A patch of methionine, leucine and valine side chains offers a binder greasy surface to bury, but few polar groups to steer by. The site considered here, on archaeal DNA-directed RNA polymerase subunit H, sets such a helical patch beside a strand and several charged residues. The problem is to cover the first while accommodating the rest.

Target sequence: MMGHQWVPKHRLMKEDEVLALLAKYGIRKNQLPKMLDGDPMAMLVGAKPGDVIEITRVRETSGENKYYRVVVRSLME

The starting binder is a nanobody: EVQLLESGGGLVQAGDSLRLSCAASGRTSSIYNVGWFRQAPGKEREFVAAIRWSDGNTYYADSVKGRFTISRDNAKNTVYLQMNSLKPEDTAIYYCAAMVLDSGSGGGNRGGELYWGQGTQVTVSS

The two are predicted to dock like this:
Amino acid sequence: MMGHQWVPKHRLMKEDEVLALLAKYGIRKNQLPKMLDGDPMAMLVGAKPGDVIEITRVRETSGENKYYRVVVRSLME
Amino acid sequence: EVQLLESGGGLVQAGDSLRLSCAASGRTSSIYNVGWFRQAPGKEREFVAAIRWSDGNTYYADSVKGRFTISRDNAKNTVYLQMNSLKPEDTAIYYCAAMVLDSGSGGGNRGGELYWGQGTQVTVSS
Repeated sequence: MMGHQWVPKHRLMKEDEVLALLAKYGIRKNQLPKMLDGDPMAMLVGAKPGDVIEITRVRETSGENKYYRVVVRSLME
Repeated sequence: EVQLLESGGGLVQAGDSLRLSCAASGRTSSIYNVGWFRQAPGKEREFVAAIRWSDGNTYYADSVKGRFTISRDNAKNTVYLQMNSLKPEDTAIYYCAAMVLDSGSGGGNRGGELYWGQGTQVTVSS
């Protein structure tokens, strides 16, 4: 369909879900890729610095892929 | 679950106005924010405007500031985008998005998911 682009799903994770994610992969929160708190998607979901957003992208060949971003404070506040 | 239905799109001339509507149904009491995005052919979906449900604070992209106004009608669970002084570059499919909180969210421990509408076409001819 022309004019329609699939948009990845965005989910704001609760703290216990974040802790489970970090434990599952053996990583720390500061090892996650970043998203600024001024990003329109962070603002729309109401994410604050330290929150984690789960992004799900669906591709025909690989199925669902989940990506995680930790929200950080913009220096230009 | 929340469902969003956009309406009000159409074909207009440059300088005209249109008002888009986004009617929400389902778990509407859990809505945290509602916003509008748009996508022109061959471009990434871009932010247009958003309104926070709790206090009515609004946010606008620079490209539409002063021309577009987002508002809401709590009684109808409907969000509006009033678009004035339309330009050909405003041509796009406009999508409504709502951030809906998960059950059990509260205080500083919020969780939730974005829901999207199907989009409504706005075409501005010169």

Residues are numbered sequentially along each chain, without an antibody numbering scheme. All structures and outcomes here are predictions, and none has been measured. Each trial makes substitutions in the template, the best design so far.

## Trial 1: G112L and L114Q

Computationally, the binder carrying G112L and L114Q binds far less favorably than the template, with no reliable placement on the target. In the template, these CDR3 residues form backbone hydrogen bonds to the target's strand, Gly112 with Leu12 and Leu114 with His10. Leu114 also rests against the target's Leu44 and Val45. Either added bulk at 112 or polarity at 114 could be responsible.

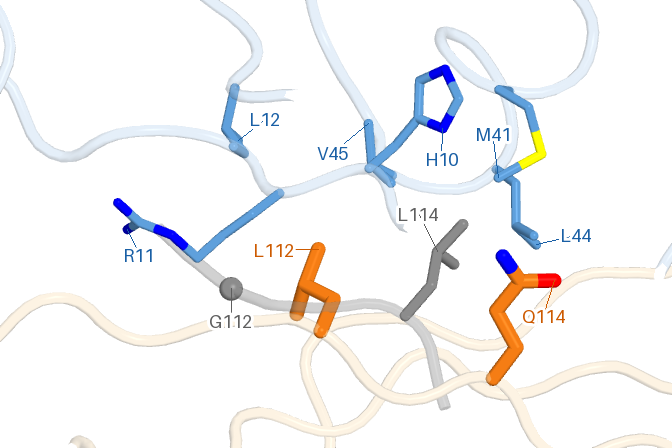
G112L and L114Q, with old side chains gray, new ones orange, and target residues including His10, Leu12 and Leu44 blue. These views use one predicted model apiece and draw its polar contacts as dashes; the text goes by what most predictions agree on, which may be fewer bonds.

## Trial 2: N33Q

In the N33Q variant, the predicted hold on the target is much weaker, and the binding geometry becomes uncertain. The template's Asn33, in CDR1, hydrogen-bonds to the backbone of target Met43 and Leu44. Glutamine keeps the amide but adds a methylene, probably overshooting partners that cannot easily move.

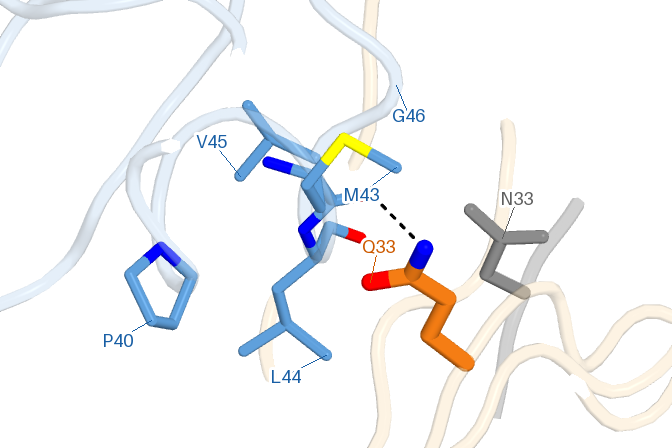
N33Q near target Met43 and Leu44.

## Trial 3: E113Y

With E113Y in place, the target is predicted to be engaged far worse, and no dependable complex emerges. The binder's Glu113 only grazes target Lys9, His10 and Arg11, so direct contacts explain little. Its negative charge may suit these basic neighbors.

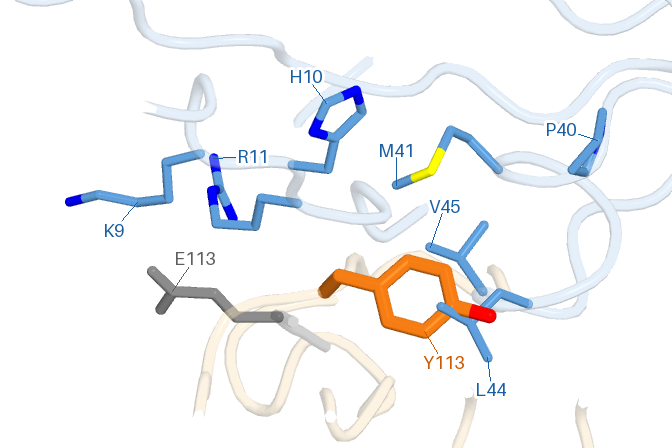
E113Y laid onto the template's pose, near target Lys9, His10 and Arg11.

## Trial 4: N33V and E113Y

Modelled with the target, the N33V and E113Y variant appears to be a much weaker binder, without a settled orientation. Valine cannot make the side-chain hydrogen bonds available to the binder's Asn33. However, E113Y already causes a large loss alone, so this trial cannot judge valine.

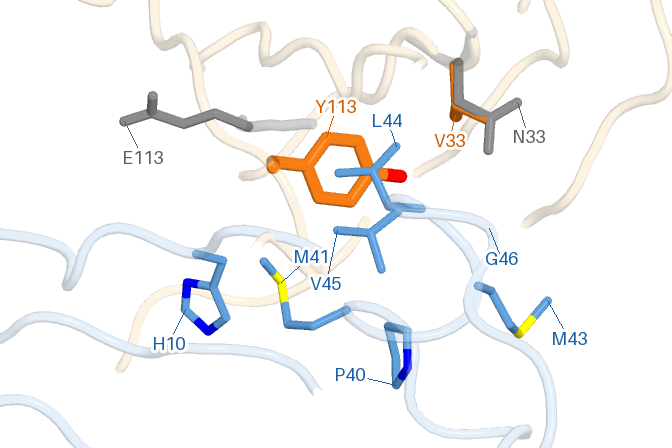
N33V and E113Y laid onto the template's pose, near target His10, Met43 and Leu44.

## Trial 5: Y32L and M99Y

Together, Y32L and M99Y sharply reduce predicted affinity and leave the docking uncertain. In the template, Tyr32 of CDR1 covers target Val45 and Gly46, while Met99 of CDR3 touches Leu12 and Val45. Losing the ring at 32 may uncover the patch, or a rigid ring at 99 may crowd it.

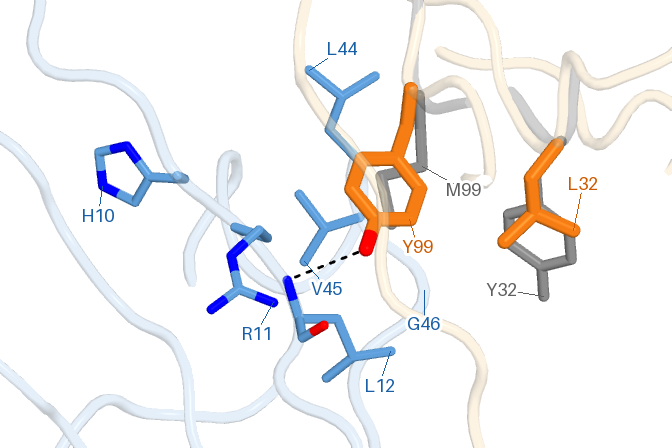
Y32L and M99Y near target Leu12, Val45 and Gly46.

## Trial 6: G111V

The modelled interaction of the G111V variant loses much of the template's strength, and no trustworthy arrangement is found. The binder's Gly111 only brushes target Leu12 and Lys14. Glycine permits backbone angles that valine disfavors, so CDR3 may need it to position neighboring Gly112 against the strand.

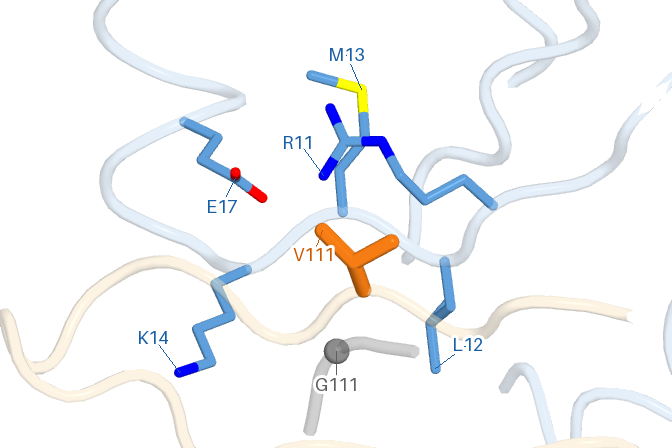
G111V laid onto the template's pose, near target Leu12 and Lys14.

## Trial 7: Y59F

Computationally, the Y59F binder performs comparably to the template, which is retained. This CDR2 position leans on target Met43 as either tyrosine or phenylalanine. The ring therefore seems to supply the contact, with little help from the hydroxyl.

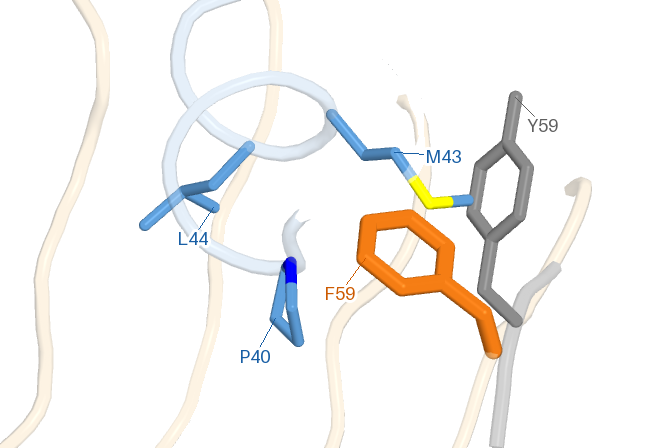
Y59F beside target Met43.

## Trial 8: Y32F and L114W

With Y32F and L114W, the computed hold on the target is far weaker, and the binder has no well-defined position. Phenylalanine keeps the ring that covers target Val45 and Gly46, whereas tryptophan is much larger than the leucine lying against target His10, Leu44 and Val45. Crowding at 114 is plausible, though neither substitution is tested alone.

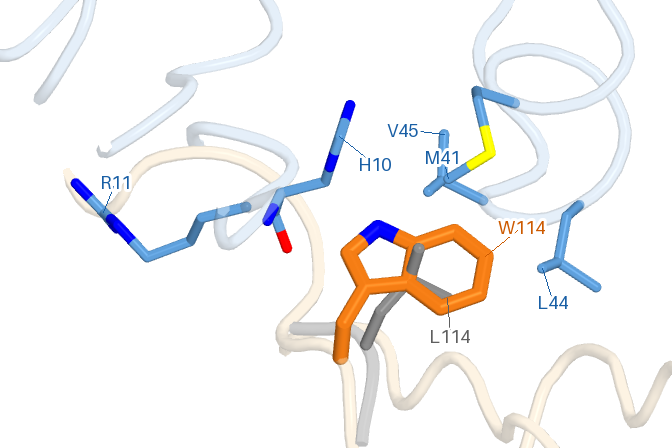
L114W laid onto the template's pose, near target His10, Leu44 and Val45.

## Trial 9: R110G

With R110G in place, predicted engagement is far worse, and the complex cannot be modelled reliably. The template's Arg110, in CDR3, hydrogen-bonds to the backbone of target Gly46 but sits near the similarly charged Lys48. Any relief from repulsion seems outweighed by losing that bond or loosening an already glycine-rich loop.

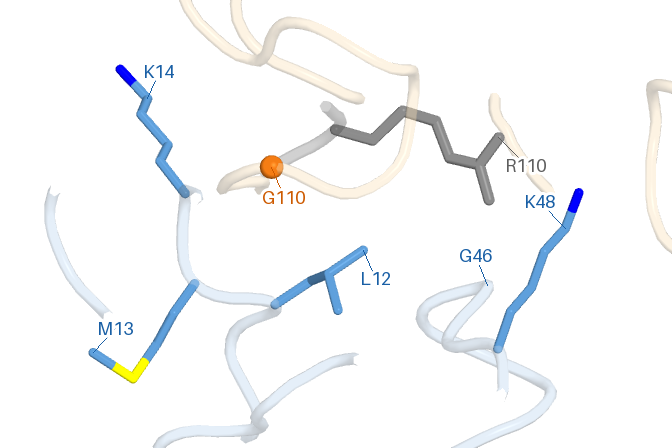
R110G near target Gly46 and Lys48.

## Trial 10: Y59W

The modelled Y59W variant appears to be a stronger binder and becomes the template. Tryptophan still contacts target Met43, and its broader ring probably covers that flexible, sulfur-containing side chain better. Other binder contacts shift too: Leu114 reaches Met41, Tyr32 loses Val45, and Arg110 is no longer close to Lys48. The gain may therefore not be wholly local.

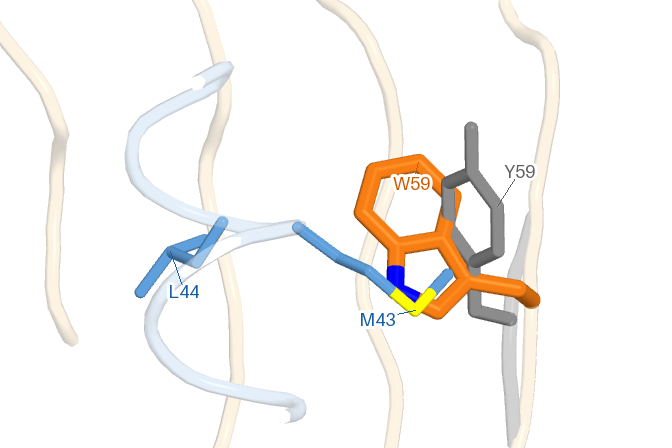
Y59W beside target Met43 and Leu44.

## Trial 11: L114N

L114N greatly reduces predicted affinity and leaves no credible binding mode. The template's Leu114 lies against target His10, Met41 and Leu44. Asparagine is similar in shape but polar, and burying its amide there would probably be costly. This single substitution suggests that position 114 needs a hydrophobic side chain.

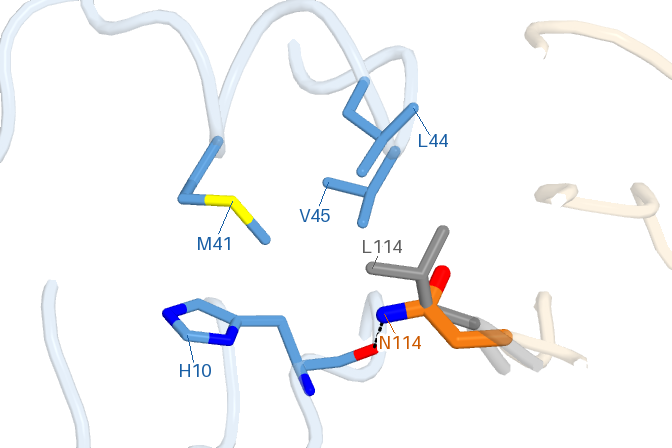
L114N near target His10, Met41 and Leu44.

## Trial 12: A50M and L114I

The computed interaction gains strength with A50M and L114I, and both enter the template. In CDR2, Ala50 hardly reaches target Leu44, while methionine extends to both Met43 and Leu44. Ile114 contacts target Met41, Leu44 and Val45, giving up leucine's packing and backbone bond with His10.

Elsewhere, the binder's Glu113 settles against Arg11, while Asp102 approaches target Glu17 and Arg110 returns toward Lys48, both like-charge pairings. Fuller hydrophobic coverage may outweigh these repulsions, but neither substitution can be credited separately.

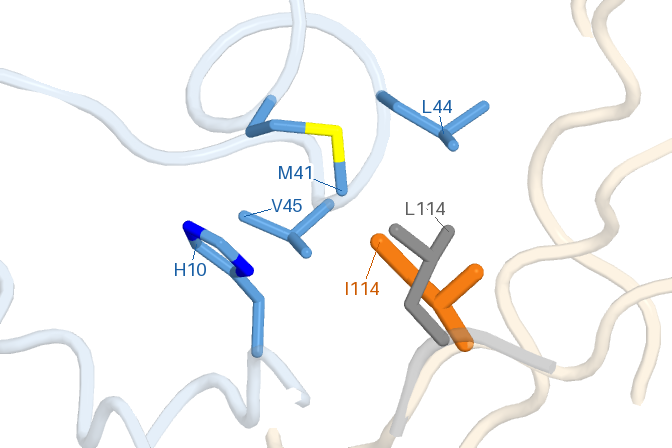
L114I near target Met41, Leu44 and Val45.

## Trial 13: M99G

Computationally, the M99G binder compares favorably with the template and replaces it. Methionine's contacts with target Leu12 and Val45 give way to a faint touch on Leu44 and Val45. Meanwhile, the binder's Tyr32 comes to rest on Val45 and Gly46, Met50 reaches Pro40, and Asp102 leaves Glu17.

The price is the loss of hydrogen bonds from the binder's Asn33 to the Leu44 backbone and from Ser103 to Lys14. Removing bulk may let neighboring residues seat better, which would also fit the loss seen in the pair containing M99Y.

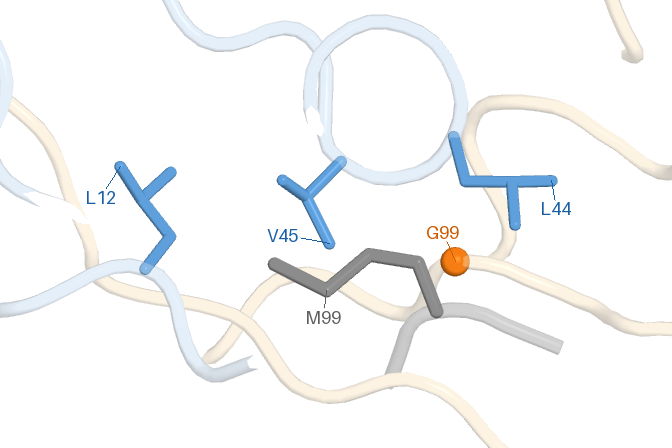
M99G near target Leu12, Leu44 and Val45.

## Trial 14: Y32W and V34L

In the Y32W and V34L variant, the predicted hold is weaker. These CDR1 positions keep their partners: Trp32 covers target Val45 and Gly46, and Leu34, like valine, only skims Leu44. The binder's Asn109 even gains a hydrogen bond to target Asp16. The contacts do not explain the decline.

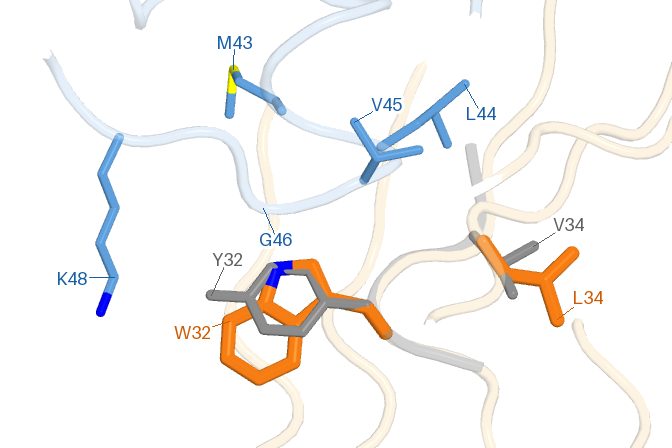
Y32W and V34L near target Leu44, Val45 and Gly46.

## Trial 15: D102E

With D102E in place, the target is predicted to be engaged about as well as by the template, which stays. In CDR3, Asp102 rests against target Lys14, and the longer glutamate forms a salt bridge with it. The cost of shedding water and ordering flexible side chains may cancel the attraction.

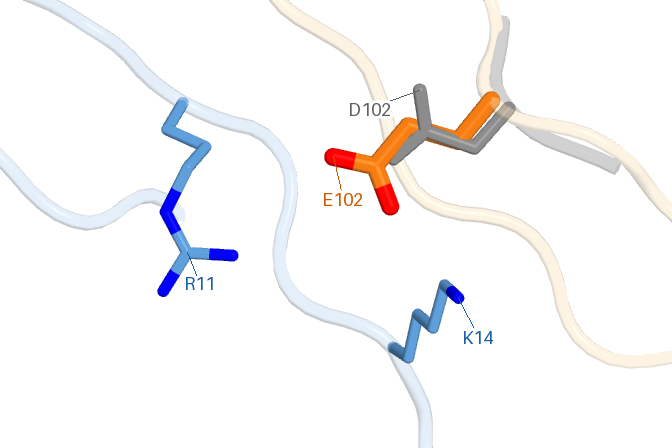
D102E near target Arg11 and Lys14.

## Trial 16: Y32K

The modelled Y32K variant appears to be a weaker binder. Lysine gives up tyrosine's coverage of target Val45 and Gly46 and only grazes Leu44. The binder's Asn33 regains its hydrogen bond to the Leu44 backbone, but this apparently cannot compensate for the missing ring.

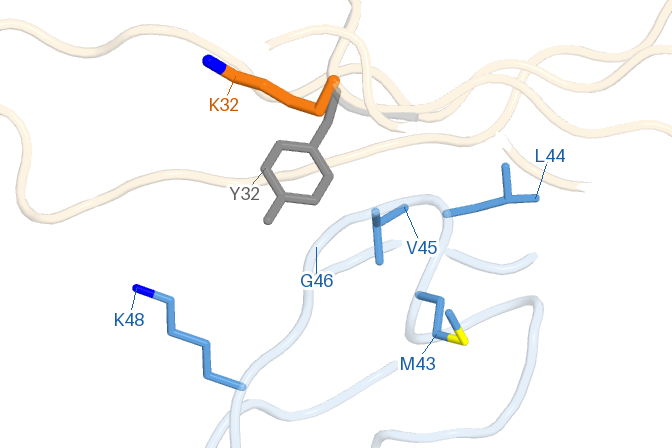
Y32K near target Leu44, Val45 and Gly46.

## What the target wants

The best design carries A50M, Y59W, M99G and L114I. It is predicted to bind far better than the starting nanobody, with a confidently modelled interface.

Final sequence: EVQLLESGGGLVQAGDSLRLSCAASGRTSSIYNVGWFRQAPGKEREFVAMIRWSDGNTWYADSVKGRFTISRDNAKNTVYLQMNSLKPEDTAIYYCAAGVLDSGSGGGNRGGEIYWGQGTQVTVSS

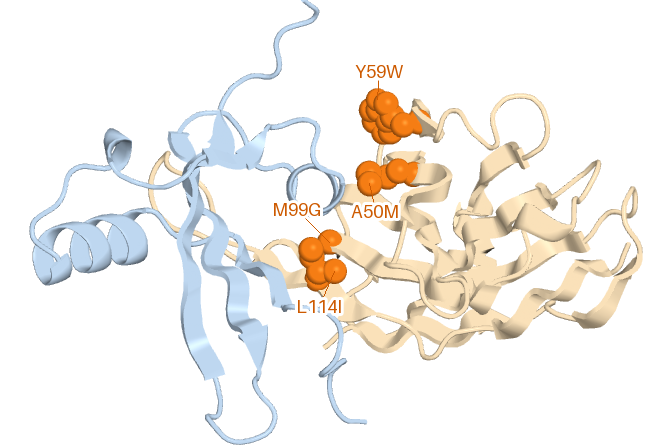
The final complex, with the target pale blue, the binder pale orange and side chains differing from the start as orange spheres.

The predictions favor close hydrophobic coverage of the target's Pro40, Met41, Met43, Leu44 and Val45. On the binder, that means tryptophan at 59, tyrosine at 32, and methionine at 50 together with isoleucine at 114, while glycine at 99 seems to leave useful room. Framework residues Phe37, Phe47 and Trp116 extend this surface, though no trial tests them.

The favored polar contacts are largely with the target's backbone: the binder's Asn33 with Met43 and Leu44, Gly112 with Leu12, and Asn109 with Glu15. A salt bridge to target Lys14 brings no clear predicted benefit. The models support keeping the binder's Arg110, Gly111 and Glu113, even where direct contact is light. They argue against lengthening Asn33, placing lysine at 32 or putting a polar side chain at 114 and, less certainly, against bulky rings at 99 or 114.